Interviewer: The target is 6,7-dimethyl-8-ribityllumazine synthase from the Stenosarchaea group: MNIAVVRAEFNQQYTDEMLEAAQNKIEEAEAELRETVEVPGVHEIPLAAARLLRREDIDGVVALGAVIEGATDHDQVIAQNVSKQLIELSCEEEKPVGYGVIGPGVSWAQVEQRTEQYAEEAVEAVVDMS

The starting design is a 90-residue minibinder: MRRRVRLLEVVRARLDGIEYEVDFYENSRGNFFVALLASDGFVFLVRFNPEDGKPKPLFASEKDHEIRFKFAERNFPAFRRRRRRRRRRR

How does it sit?

Designer: Its sheet lies across a target helix, covering I87 and C91. Binder L58 and A60 pair backbones with the target strand at V97 and Y99, while binder residues 27 to 29 meet target E92 and E94. Nothing here is measured: structures and outcomes alike are computed.

Interviewer: The first trial is F to L at position 59, a strand residue touching target L86, I87, V97 and Y99. A colleague expects weaker binding. Do you?

Designer: No, predicted binding is much stronger, and this becomes the parent for what follows. Leucine keeps target L86, I87 and V97, trading Y99 for S90. The smaller side chain probably lets the sheet settle better.

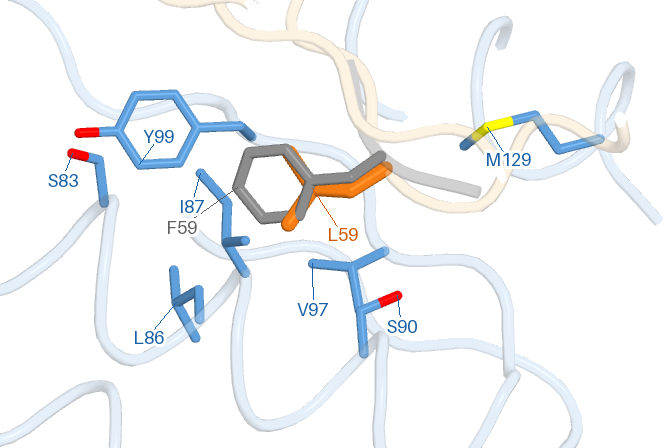
F to L at position 59 near target L86, I87, S90 and V97, with the old side chain gray, the new orange and target residues blue. These views use one predicted model apiece and draw its polar contacts as dashes; the text goes by what most predictions agree on, which may be fewer bonds.

Interviewer: Categorise R to I at position 3, Y to M at 25 and E to M at 62. R3 has no steady contact, Y25 covers target I87, E88 and C91, and E62 lies against target E121.

Designer: Strongly affinity-reducing, as predicted. I3 reaches target E88 and L89, but M25 loses E88 and M62 only grazes E121. Losing the broad ring may matter, though the substitutions can't be separated.

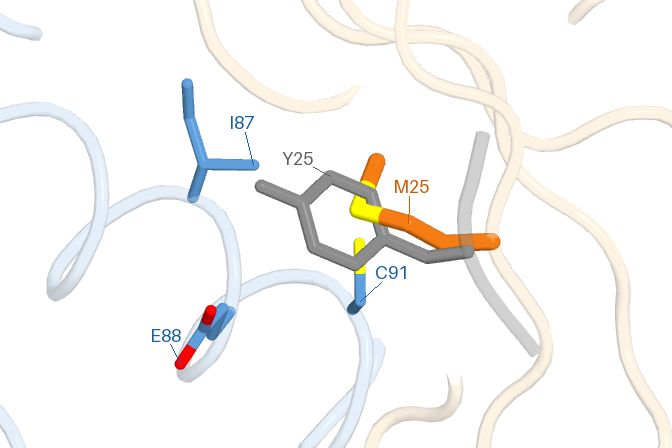
Y to M at position 25, with target I87, E88 and C91.

Interviewer: Predict the effect of E to R at position 51, a loop residue without steady target contact.

Designer: Complex formation is predicted to be about the same, so the parent stays. Arginine finds no partner either, which likely makes the charge reversal harmless.

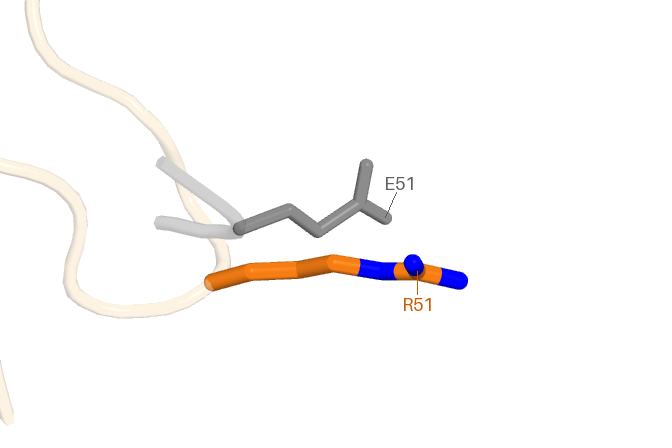
E to R at position 51, with no target residue close enough to draw.

Interviewer: Take R to F at position 2, L to S at 45 and A to P at 60. R2 makes no steady contact, L45 rests on target I87, S90 and C91, and A60 pairs with the target strand. Worth keeping?

Designer: No, predicted binding falls sharply and the pose shifts. F2 and S45 barely reach the target, and P60 loses the pairing. Proline cannot donate a backbone hydrogen bond and serine buries little, so either could contribute.

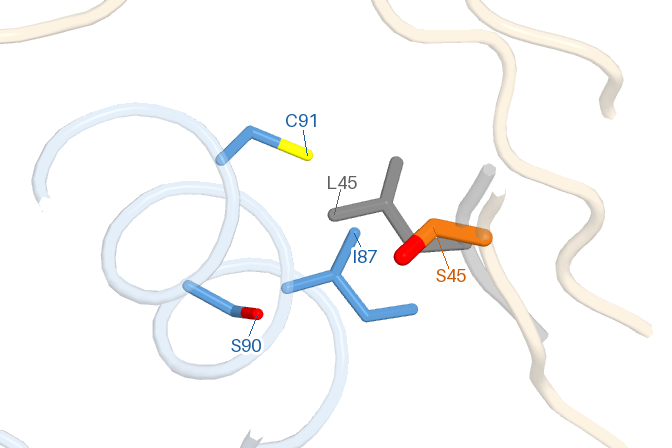
L to S at position 45, with target I87, S90 and C91.

Interviewer: Will the target be held less tightly after R to T at position 2, R to Q at 3 and R to K at 29? Only R29 has steady contacts, including salt bridges to target E92 and E94.

Designer: No, about equally in the prediction, and the parent stays. K29 only brushes those glutamates, and the other two add little. Perhaps positive charge there suffices without fixed bridges.

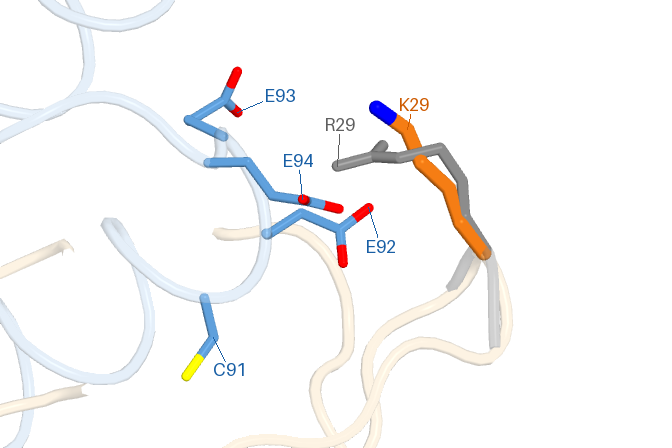
R to K at position 29, with target E92 and E94.

Interviewer: Next come N to D at position 49, K to S at 63 and H to Y at 65. N49 has no steady contact, K63 touches target E124, and H65 grazes target M129. My colleague expects a weaker binder. Your view?

Designer: It is predicted to be stronger, and all three are carried forward. S63 hydrogen-bonds to target E124, Y65 lies against M129, and D49 stays clear. Either new contact could explain the gain.

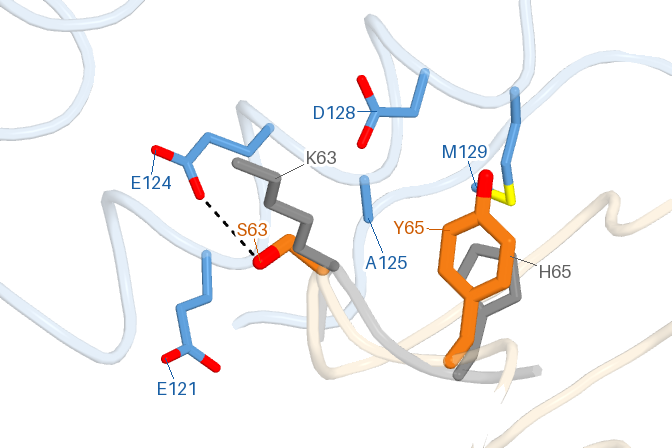
K to S at position 63 and H to Y at 65, with target E124 and M129.

Interviewer: How would you class Y to V at position 25, where the ring spans target I87, E88 and C91?

Designer: Affinity-reducing, in the prediction. Valine keeps only target C91. Like methionine earlier, it covers less of the helix, suggesting that this position needs breadth.

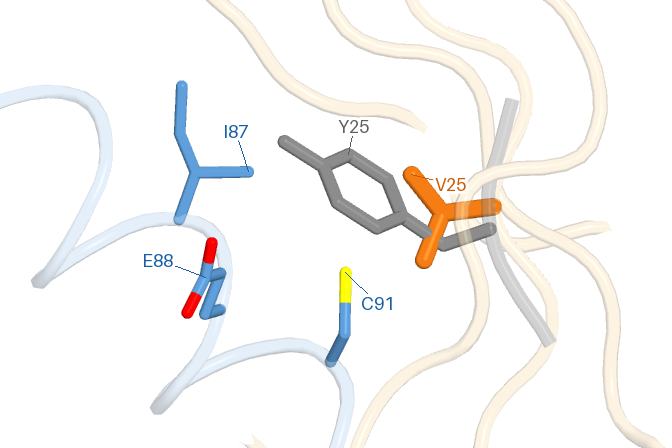
Y to V at position 25, with target I87, E88 and C91.

Interviewer: What does R to E at position 29 do to complex formation? The arginine bridges target E92 and E94.

Designer: It is predicted to disfavour it. E29 sits near target E94, and binder S28 loses its hydrogen bonds to E92. Since lysine was tolerated, charge repulsion is the likely cause.

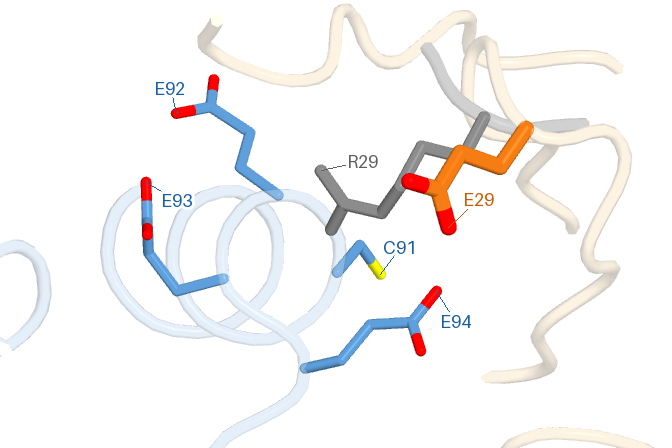
R to E at position 29, with target E92 and E94.

Interviewer: Would you adopt R to E at position 6, E to R at 19 and L to V at 37? Only L37 has steady contacts, with target K84 and I87.

Designer: Not especially; predicted binding barely changes, so the parent stands. E6 and R19 remain uninvolved, and V37 just skims target S83 and I87. Some packing here seems dispensable.

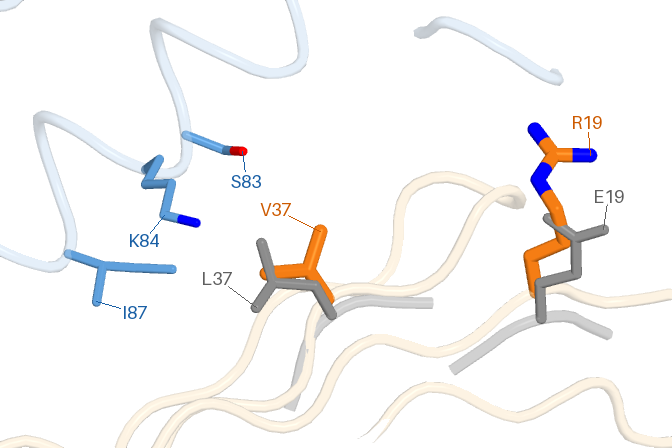
L to V at position 37 and E to R at 19, with target S83, K84 and I87.

Interviewer: Does the grip loosen with L to W at position 37, E to W at 62 and S to N at 63? L37 touches target K84 and I87, E62 is near E121, and S63 bonds to E124.

Designer: Yes, it is predicted to loosen greatly. No reliable pose emerges, so the new contacts are unknown. Two tryptophans might crowd the interface, but none of the three can be singled out.

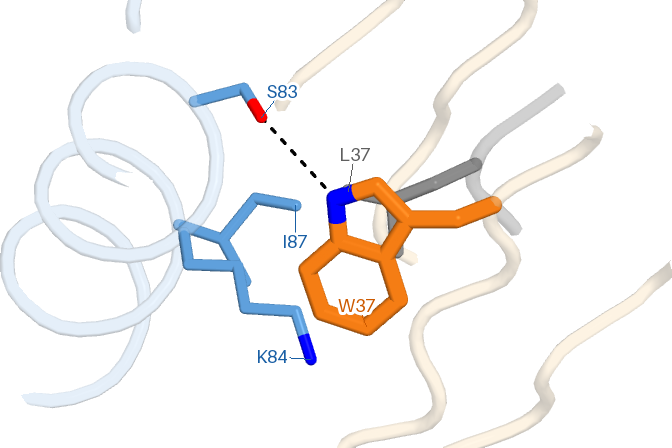
L to W at position 37, with target S83, K84 and I87.

Interviewer: My colleague thinks L to F at position 45, over target I87 and C91, binds more poorly. Do you agree?

Designer: Yes, far more poorly in the prediction, with no trustworthy pose. This substitution comes alone, and the ring is probably too bulky between sheet and helix.

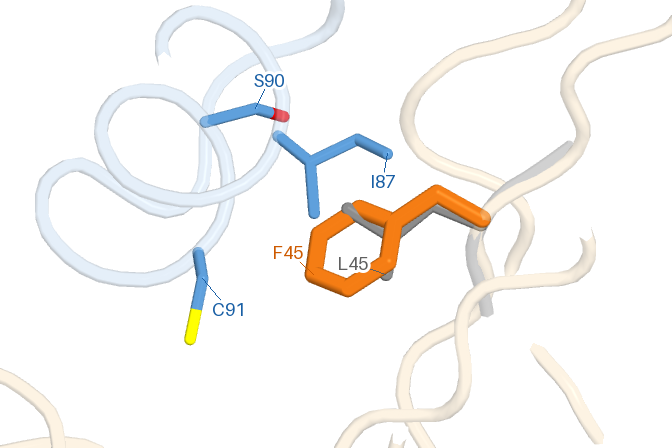
L to F at position 45, with target I87, S90 and C91.

Interviewer: Categorise D to T at position 23, a strand residue just grazing target K84.

Designer: Predicted to be affinity-reducing. Threonine makes no steady contact. Aspartate may offer a loose attraction to the lysine, but contacts explain this poorly: some vanish elsewhere while new hydrogen bonds appear.

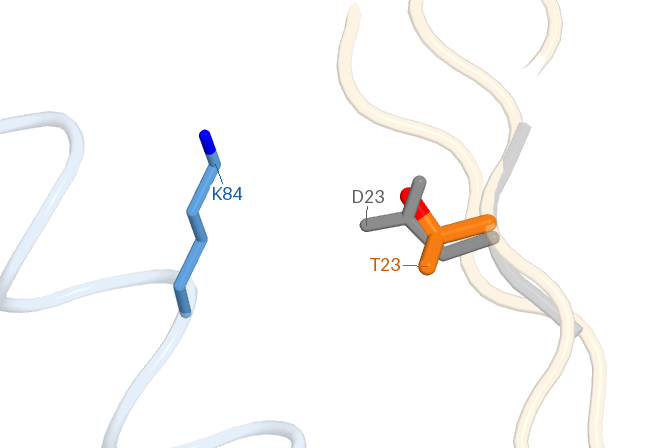
D to T at position 23, with target K84.

Interviewer: Predict the result of R to K at position 3, K to G at 56 and Y to F at 65. R3 brushes target E92, K56 has no steady contact, and Y65 rests on target M129.

Designer: Complex formation is predicted to be strongly disfavoured. K3 still brushes target E92, while G56 and F65 hold no contact. The lost M129 packing could matter, as could a flexible glycine in the pairing strand.

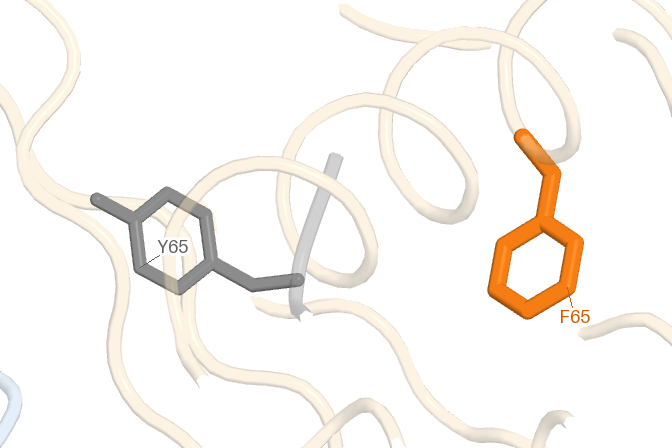
Y to F at position 65, with the old binder laid onto the new pose and no target residue close enough to draw.

Interviewer: Are E to T at position 62, F to L at 69 and P to A at 77 worth keeping? E62 is near target E121; the others, in the binder's helix, have no steady target contact.

Designer: Yes, predicted binding improves, and all three join the parent. T62 packs against target E121, and binder K56 gains a hydrogen bond to the M129 backbone. L69 and A77 stay clear. Relieved repulsion is plausible, as is a steadier helix, though the earlier sets removing E62 fared badly.

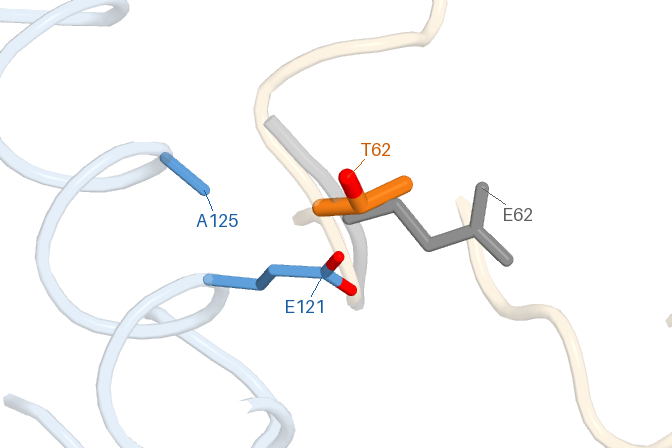
E to T at position 62, with target E121 and A125.

Interviewer: Is binding looser after E to N at position 21, Y to F at 25 and L to Y at 45? E21 bridges target K84, while Y25 and L45 both cover I87 and C91.

Designer: Yes, much looser as modelled, and no dependable pose is found. Tyrosine at 45 may crowd the helix as phenylalanine seemed to, though the missing charge or hydroxyl could contribute.

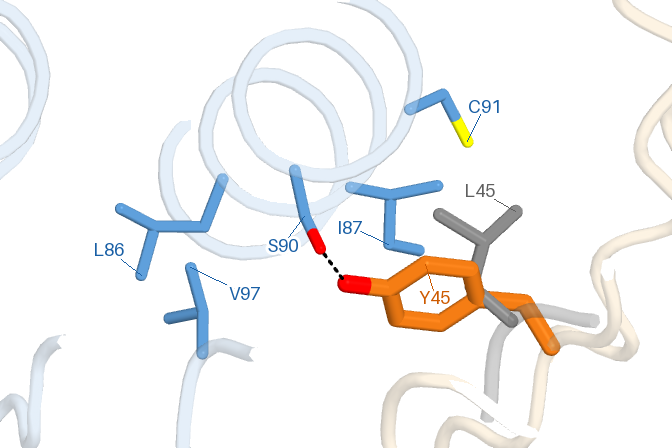
L to Y at position 45, with target I87, S90 and C91.

Interviewer: Consider F to Y at position 33, L to A at 45 and S to G at 61. F33 touches target C91 and E94, L45 touches I87, S90 and C91, and S61 skims Y99, E121 and A122. Weaker, as my colleague suspects?

Designer: Yes, much weaker by prediction. Y33 bonds to the target C91 backbone, but A45 and G61 hardly touch the target, and binder Y25 loses I87 and C91. Alanine may leave a gap, although it isn't tried alone.

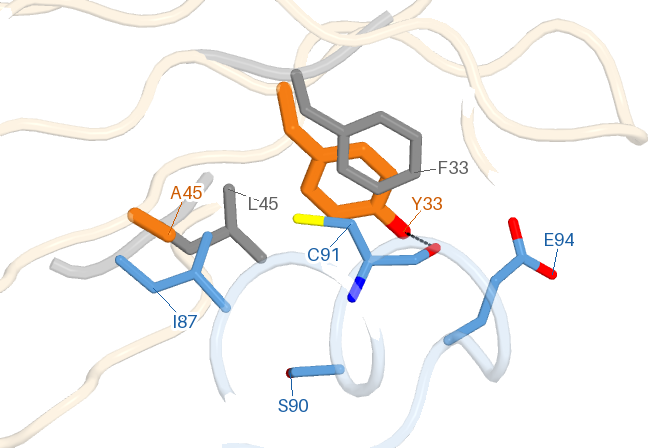
F to Y at position 33 and L to A at 45, with target I87, S90, C91 and E94.

Interviewer: Classify E to F at position 21, L to I at 59 and T to L at 62. E21 bridges target K84, L59 touches L86, I87, S90 and V97, and T62 touches E121.

Designer: Strongly affinity-reducing, as modelled. F21 loses the bridge, I59 loses target L86, and L62 moves to E124. Any of these might be responsible.

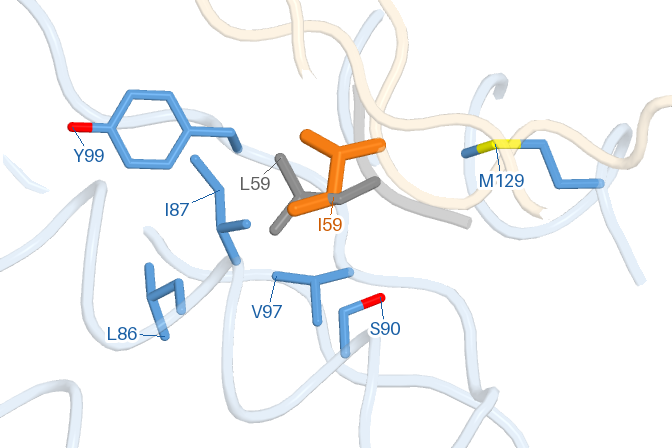
L to I at position 59, with target L86, I87, S90 and V97.

Interviewer: Which design is best overall?

Designer: The one carrying L59, D49, S63, Y65, T62, L69 and A77. It is predicted to bind far better than the start, with a confidently modelled interface: MRRRVRLLEVVRARLDGIEYEVDFYENSRGNFFVALLASDGFVFLVRFDPEDGKPKPLLASTSDYEIRLKFAERNFAAFRRRRRRRRRRR

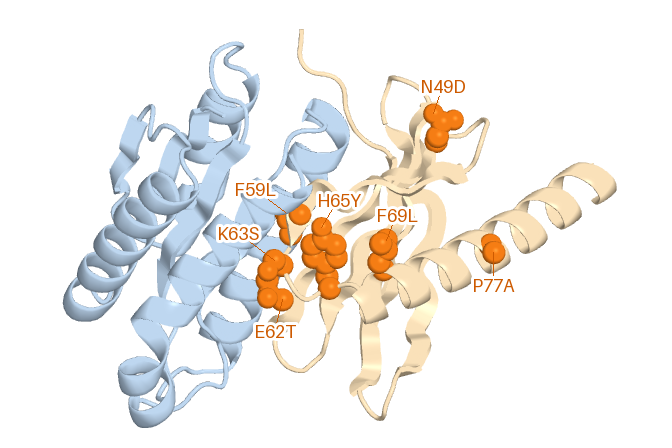
The final complex, target pale blue and binder pale orange, with side chains that differ from the start as orange spheres.

Interviewer: What does this target want from a binder?

Designer: The predictions favour a snug cover over target I87 and C91, with leucine at binder positions 45 and 59 and a broad tyrosine at 25. They favour backbone pairing from binder 58 and 60 to target V97 and Y99, positive charge at 29 facing target E92 and E94 and, less certainly, acids at 21 and 23 near target K84. Small polar residues at binder 62 and 63 and tyrosine at 65 appear to suit target E121, E124 and M129, though they arrive in groups. The predictions argue against a ring at 45, valine at 25 and an acid at 29 and, on grouped evidence only, against tiny residues at 45 or proline and glycine in the pairing strand.